How does a small protein hold on to a surface where greasy side chains, charges and exposed backbone all sit close together? That was the problem posed by this site on a bacterial FMN-binding protein: a nanobody had to cover the nonpolar parts while giving the polar groups partners to replace water. Every structure and binding effect I describe was predicted computationally, and none was measured.

The target: MLDKKLLEVLTSPPDAAVAIVTQGKDGPHVVNSWNSYAQITEDDKILFPAGRMNETEQNIRANNRVKMTICNREVQGISYKGTGFLVIGTAEFAAKGPDYDTVKAKFPWARAALAIKVESAEQTL

The starting nanobody: QLQLVESGGGLVQAGGSMRLSCAASRNIDDYTMGWHRQAPGKQRELVAKIAGSYIFYADSVKGRFTISRDNTKNTVYLQMNSLKVEDTAVYYCAARLSISDPAYWGQGTQVTVSS

Folding the sequences together gives this model.
Amino acid sequence: MLDKKLLEVLTSPPDAAVAIVTQGKDGPHVVNSWNSYAQITEDDKILFPAGRMNETEQNIRANNRVKMTICNREVQGISYKGTGFLVIGTAEFAAKGPDYDTVKAKFPWARAALAIKVESAEQTL
Amino acid sequence: QLQLVESGGGLVQAGGSMRLSCAASRNIDDYTMGWHRQAPGKQRELVAKIAGSYIFYADSVKGRFTISRDNTKNTVYLQMNSLKVEDTAVYYCAARLSISDPAYWGQGTQVTVSS
Repeated sequence: MLDKKLLEVLTSPPDAAVAIVTQGKDGPHVVNSWNSYAQITEDDKILFPAGRMNETEQNIRANNRVKMTICNREVQGISYKGTGFLVIGTAEFAAKGPDYDTVKAKFPWARAALAIKVESAEQTL
Repeated sequence: QLQLVESGGGLVQAGGSMRLSCAASRNIDDYTMGWHRQAPGKQRELVAKIAGSYIFYADSVKGRFTISRDNTKNTVYLQMNSLKVEDTAVYYCAARLSISDPAYWGQGTQVTVSS
């Protein structure tokens, strides 16, 4: 089970950008998604629909470690309204199977599911 | 240090209803709470989880089971309707503060659905 506050940040309005960082050959590579695109699997993976993300996919094949950040300005933080998380984990691109089917059902434009297995989550605010 | 005690299990006929309770020894506001089950010869599986307004159900129970909580009583509930023989299992309450921490587990309550 994931952290309660992380689930609140990922699943609550308003929509907010997710930053997903992979290790590229020339340093960090960063792409965006949205918290409204996130879907949580039964085994506590975070799924995002992938349209392009070609370099992200190649980076994950070479080194599957990812970092993700997400903030939500309306979720109560430690001291103030507004909080966020640094998520560290491993990622997979799925072009078939249950993760792909889950993403494809909601986002027909997706070519794959970006599946993030969470290893740690740290509240940053 | 958090203790979880399940109650409400027993024998029920298929198509029947049952409500499980999980009493926590202290405040559970900051925890993700869940119900898991283990049928004979099977691995323990997630049934439902709740964290604030976030709720998740396993596909096998969607539309039949409802998870809820009463924070004033530090209690989580599982309302089980339209029960099937396949729902026969030991039901466990679980609590987790963070993915970085171990989960707390109750001792379980037996649910037996007869045809």

I number each chain sequentially, without an antibody scheme, and every mutation belongs to the binder.

At the start, the binder's T32, in CDR1, and R96, in CDR3, lay against target M1 and hydrogen-bonded to the target's N-terminal backbone. From CDR2, Y54 covered target L7, T11 and I40, while K49 formed a salt bridge with target D44. Each candidate was compared with the current lead, beginning with this design.

## Candidate 1: F56Q+I99V

Relative to the starting design, F56Q+I99V strengthened the predicted association with the target. In CDR2, F56 had rested against target T41 and E42; glutamine instead hydrogen-bonded to the backbone of target I40. In CDR3, valine kept the backbone bond to target D3 and the contacts with V118 and S120, exchanging target L2 for A121. Binder D59 also gained a backbone hydrogen bond to target E42, although this brought like charges together.

An amide may suit that polar edge better than a ring, but I cannot credit either mutation separately. Both were carried forward.

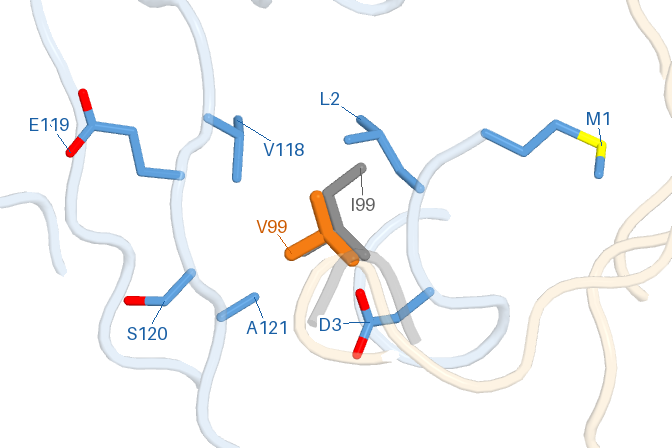
I99V is shown near target L2, D3 and V118 to A121, with the old side chain gray, the new one orange and the target's residues blue. Each close-up shows one of several predicted models, with close polar atoms joined by dashes; the text counts only contacts that most of the models share.

## Candidate 2: T32W+M33E

Against the current lead, the predicted binding outcome for T32W+M33E was a large loss. In CDR1, T32 had touched target M1 and hydrogen-bonded to the backbone of L2 and K4, while binder M33 only grazed M1. The variant could not be placed reliably, so its contacts were unknown. Swapping a hydroxyl for a bulky ring could have done the damage, as could the new charge.

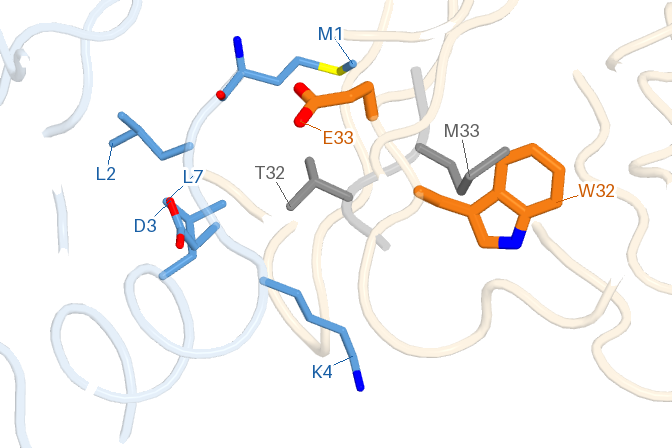
T32W+M33E is overlaid on the earlier pose, beside target M1 to K4 and L7.

## Candidate 3: A51G

A51G greatly weakened predicted binding. This CDR2 alanine had nestled against target K4 and L7, and with glycine no dependable complex emerged. Only a methyl group was removed, so I infer that it filled a small space, restrained the loop's backbone, or both.

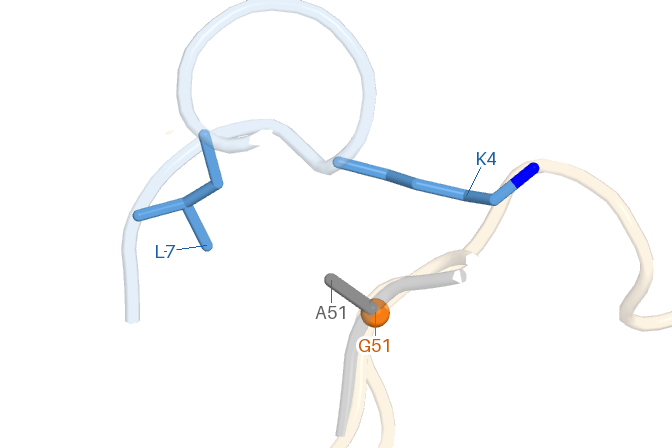
A51G is superimposed on the earlier pose, next to target K4 and L7.

## Candidate 4: D29Q+A95K

D29Q+A95K was predicted to render the binder far less potent than the current lead. D29, in CDR1, had made a backbone hydrogen bond with target K4, and A95, in CDR3, had brushed target M1. The variant's position was uncertain. Those contacts explain little, though a long, charged lysine may have disturbed the base of CDR3.

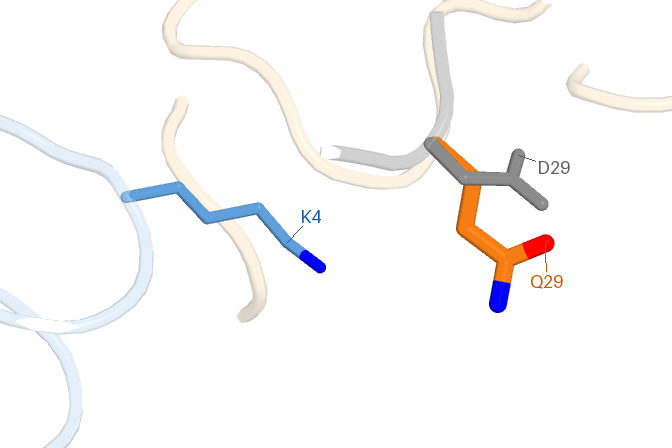
D29Q appears with target K4, using the earlier pose.

## Candidate 5: Y54F+Q56T

The modelled grip of the Y54F+Q56T variant loosened sharply. These CDR2 residues had converged on target I40, with Y54 also covering target L7 and T11, and Q56 bonding to the I40 backbone. No convincing arrangement replaced that one. Phenylalanine lacks the hydroxyl and threonine lacks glutamine's reach, so either could have mattered.

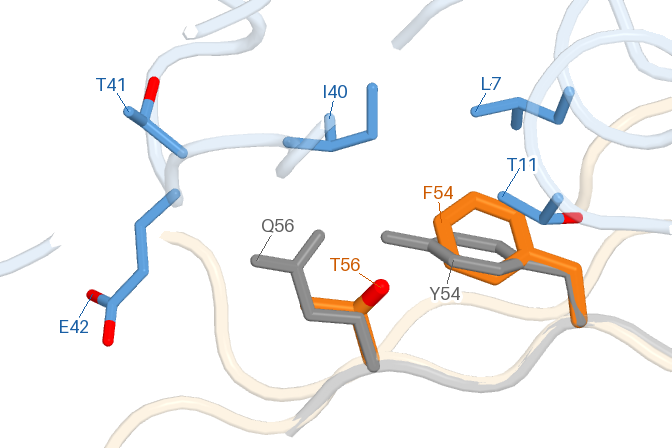
Y54F+Q56T is laid onto the earlier pose, facing target L7, T11 and I40 to E42.

## Candidate 6: A103I

Relative to the current lead, A103I strengthened the computed association. This CDR3 alanine had made no consistent contact, and isoleucine only just reached target M1. Around it, binder A94 came to rest against M1, while binder K49 lost that contact. The larger nonpolar side chain may have helped indirectly, by adjusting the fit around the methionine. A103I joined F56Q and I99V in the current lead.

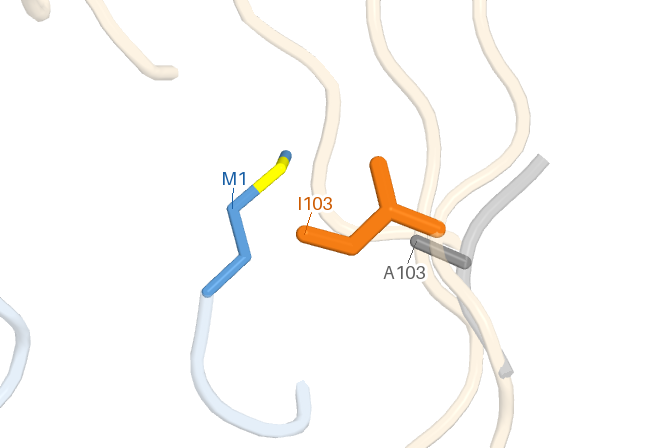
A103I is shown with target M1.

## Candidate 7: Y31D+Y54M

For Y31D+Y54M, the computed binding outcome was a heavy loss against the current lead. Y31, in CDR1, had merely skimmed target K4, whereas Y54 had spanned target L7, T11 and I40. No new contacts could be trusted. Flexible methionine may have been a poor substitute for a flat ring, although the added aspartate could also have contributed.

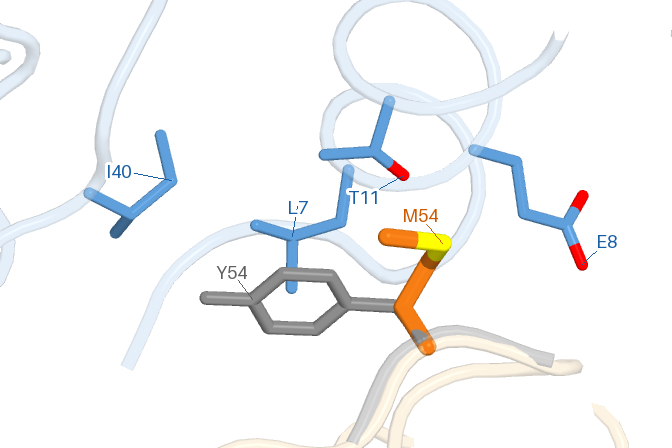
Y54M is overlaid on the earlier pose, near target L7, E8, T11 and I40.

## Candidate 8: S53Y+Y54T

S53Y+Y54T severely weakened modelled binding, leaving no well-defined complex. In effect, it moved the CDR2 tyrosine to a position that had made no lasting target contact. The threonine left in its place was probably too short to cover target L7, T11 and I40, though the new ring may have caused trouble of its own.

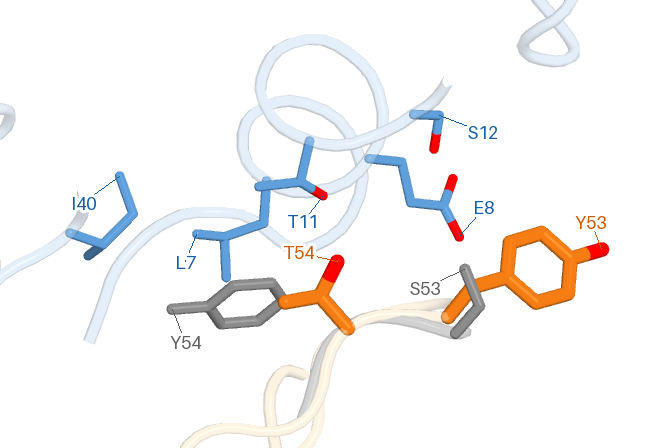
S53Y+Y54T is placed on the earlier pose, beside target L7, E8, T11, S12 and I40.

## Candidate 9: A51G

A51G, now tried with A103I present, was predicted to make the binder much less potent than the current lead. The methyl against target K4 and L7 was again removed, and again the binder found no reliable position. The change near target M1 evidently could not compensate.

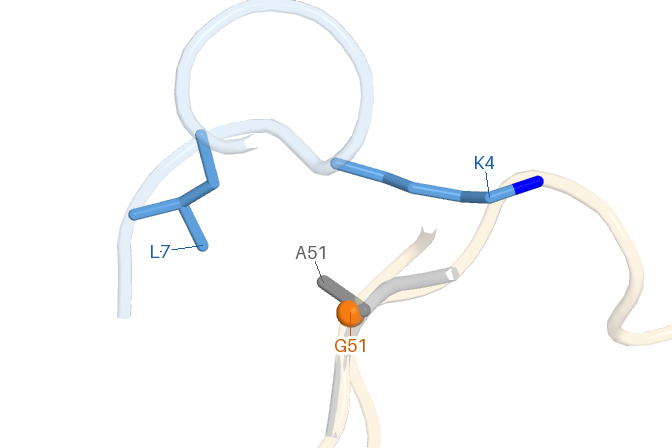
A51G appears alongside target K4 and L7, in the earlier pose.

## Candidate 10: Y54R+S98N

The predicted grip of the Y54R+S98N variant loosened drastically. Y54 had covered the largely nonpolar patch of target L7, T11 and I40, and S98, in CDR3, had hydrogen-bonded to target D3. The new interface was unresolved. I suspect that a charge suited the patch poorly, but asparagine's effect was not tested separately.

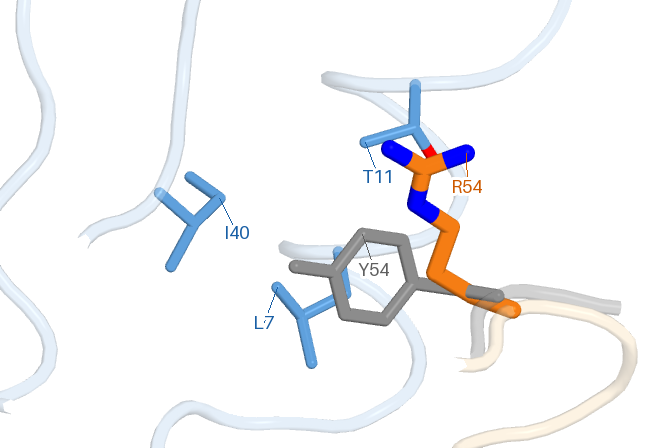
Y54R is superimposed on the earlier pose, with target L7, T11 and I40.

## Candidate 11: A58E

Compared with the current lead, A58E greatly weakened the predicted association. This CDR2 alanine had sat at the fringe of target E42, and the variant had no trustworthy placement. Repulsion is a plausible reason, since the glutamate added an acid where binder D59 and target E42 were already close.

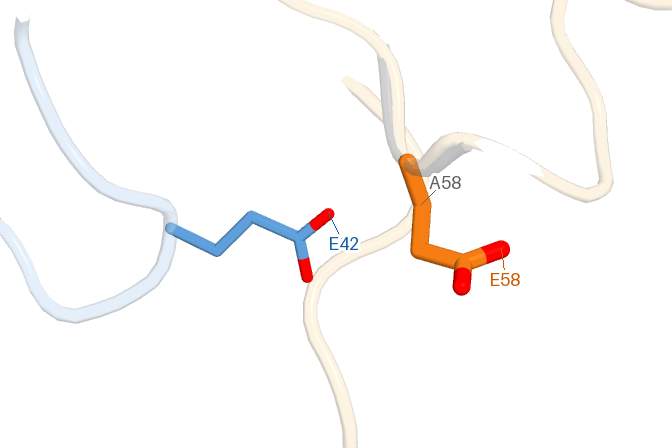
A58E is drawn beside target E42, using the earlier pose.

## Candidate 12: A51Q+A94L

With the current lead as the comparison, A51Q+A94L gave a large loss in predicted binding. Both alanines had fitted directly against the target, A51 in CDR2 meeting K4 and L7, and A94 in CDR3 meeting M1. No clear binding mode remained. Larger side chains may have overfilled either space.

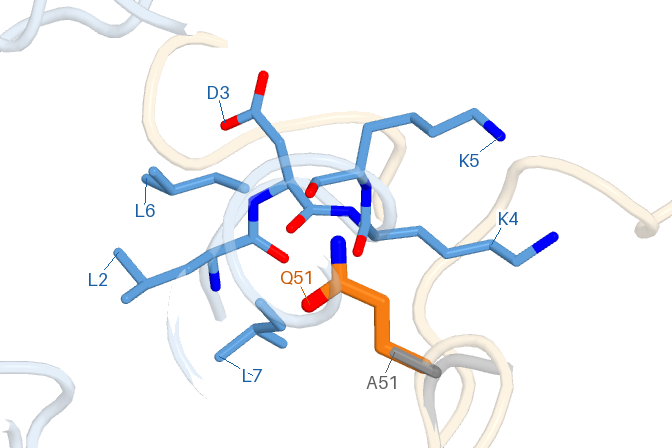
A51Q is laid onto the earlier pose, near target L2 to L7.

## Candidate 13: V99A

V99A weakened predicted binding, though less drastically. Alanine preserved the backbone hydrogen bond from CDR3 to target D3, but lost valine's contacts with target V118, S120 and A121. This separated the position's two jobs and suggested that the branched side chain contributed something beyond the backbone bond.

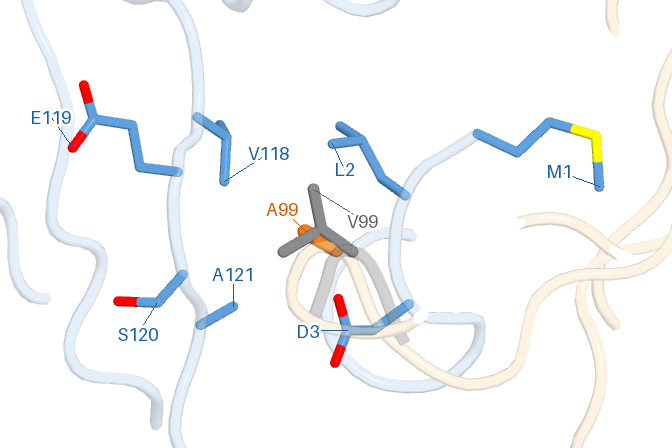
V99A is shown among target M1 to D3 and V118 to A121.

## Candidate 14: Y54K+L97I

The prediction was that Y54K+L97I would leave the binder far less potent than the current lead. L97, in CDR3, had only light contact with target D3 and K4, while Y54 had lain across target L7, T11 and I40. The variant could not be positioned with confidence. Trading the ring for a charged chain seems the likelier cause, although isoleucine might have altered CDR3.

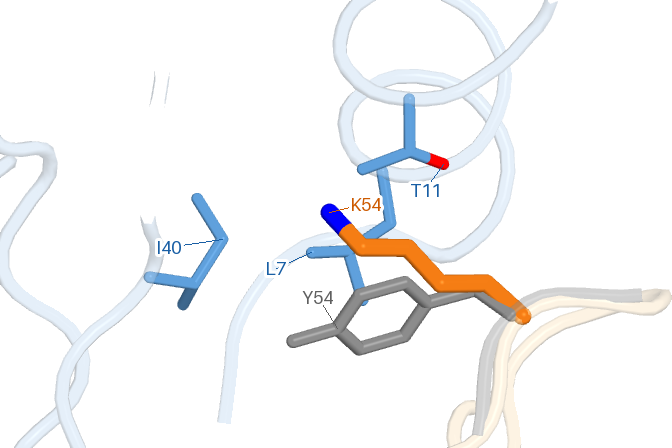
Y54K is overlaid on the earlier pose, facing target L7, T11 and I40.

## Candidate 15: Q56T+Y57L

The computed grip of the Q56T+Y57L variant loosened greatly. In CDR2, Q56 had bonded to the backbone of target I40, and Y57 had grazed target E42. No dependable complex followed. Both candidates carrying Q56T fared badly, consistent with threonine falling short of that backbone, but neither isolated it.

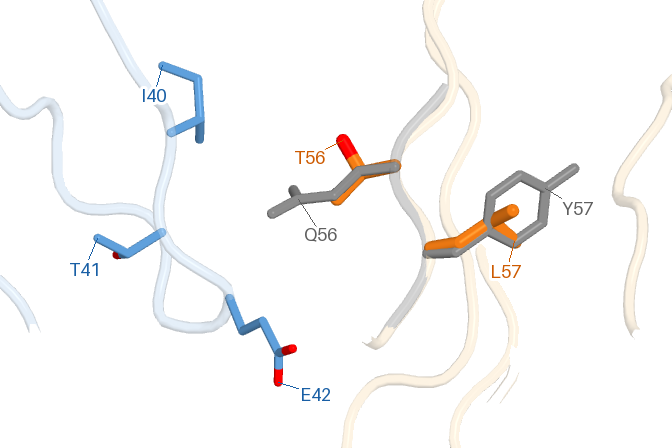
Q56T+Y57L is placed on the earlier pose, beside target I40, T41 and E42.

## Candidate 16: T32V+V99I

Relative to the current lead, T32V+V99I sharply weakened the modelled association, and the binder's placement became uncertain. V99I restored the starting residue beside target V118 and S120, where it had previously fitted. My suspicion therefore falls on T32V, which kept threonine's shape but removed the hydroxyl that had bonded to the backbone of target L2 and K4.

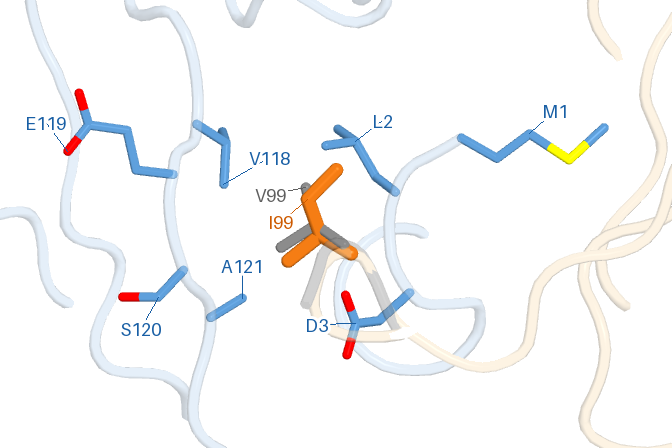
V99I appears with target M1 to D3 and V118 to A121.

## Candidate 17: A58K+V99F

The predicted binding outcome for A58K+V99F was a large loss against the current lead. Yet the lysine lay against target E42 and formed a salt bridge with it. The phenylalanine contacted target L2, V118, E119 and S120, keeping the backbone bond to D3. Meanwhile, binder S98 lost its hydrogen bond to target D3.

The bulky ring may have displaced CDR3, and salt bridges often repay little of the cost of shedding water. Still, the contacts do not fully explain so large a loss.

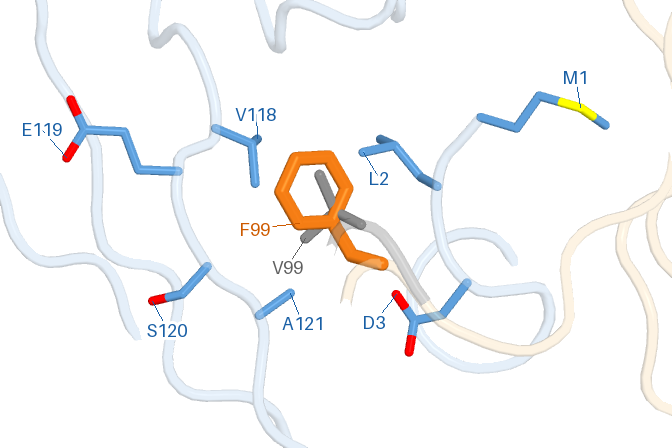
V99F is shown near target L2, D3 and V118 to A121.

## Candidate 18: S98H+D101K

S98H+D101K improved predicted binding. In CDR3, histidine maintained serine's hydrogen bond to target D3, and neighboring V99 gained contact with target L2. Binder position 101 made no persistent contact before or after. Histidine may have settled the loop differently, or replacing an acid with a base may have suited this acidic site from a distance. Both mutations entered the current lead.

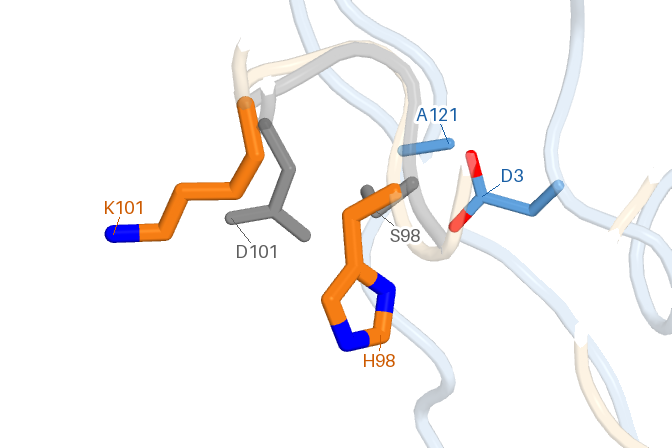
S98H+D101K is drawn with target D3 and A121.

## Candidate 19: G34E+R96K

G34E+R96K was predicted to render the binder much less potent than the current lead. G34, in CDR1, had scarcely reached target M1, while R96, in CDR3, had leaned against it and bonded to its backbone. No reliable interface emerged. Glutamate may have crowded the methionine with a charge, or lysine may have failed to reproduce arginine's flat hydrogen-bonding group.

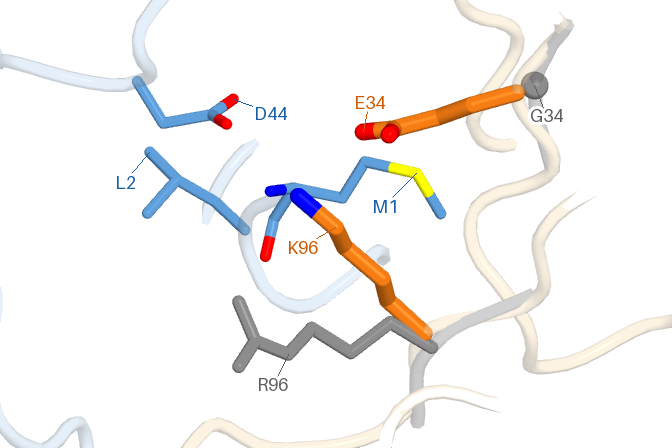
G34E+R96K is superimposed on the earlier pose, near target M1, L2 and D44.

## The overall picture

The best design was candidate 18, carrying F56Q+S98H+I99V+D101K+A103I relative to the start. It ranked far above the starting nanobody in predicted binding, and its interface was modelled with confidence.

Its sequence: QLQLVESGGGLVQAGGSMRLSCAASRNIDDYTMGWHRQAPGKQRELVAKIAGSYIQYADSVKGRFTISRDNTKNTVYLQMNSLKVEDTAVYYCAARLHVSKPIYWGQGTQVTVSS

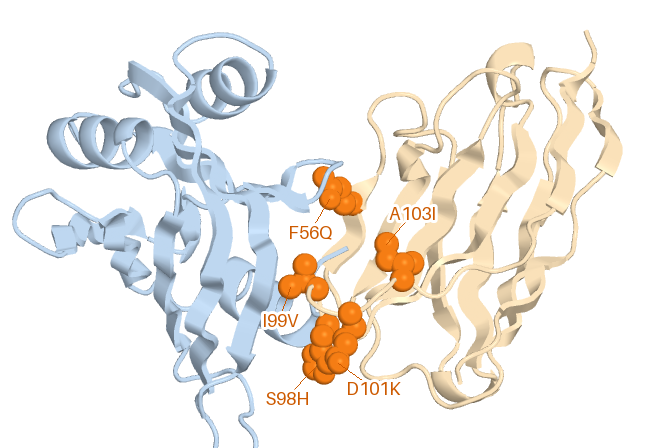
The whole final complex is shown with the target pale blue, the binder pale orange and the side chains that differ from the start as orange spheres.

So what did this target want? The predictions favored a close fit around its N-terminus. Binder T32, H36, A94 and R96 surrounded target M1, with isoleucine preferred to alanine at nearby position 103. The threonine hydroxyl and the arginine supplied hydrogen bonds to the target's backbone. In CDR3, the best design paired a hydrogen-bonding histidine at 98, facing target D3, with a medium-sized nonpolar valine at 99, facing target L2, V118 and S120, and a lysine at 101.

In CDR2, the predictions favored alanine at 51 against target K4, tyrosine at 54 across target L7, T11 and I40, and glutamine at 56 reaching the I40 backbone. Binder K49 retained its salt bridge to target D44, though it was never varied.

The clearest things to avoid in the binder, each tested alone, were glycine at 51, glutamate at 58 and alanine at 99. Paired mutations also argued, less directly, against replacing T32 or Y54, shortening Q56, placing a ring at 99, or adding charges beside target M1.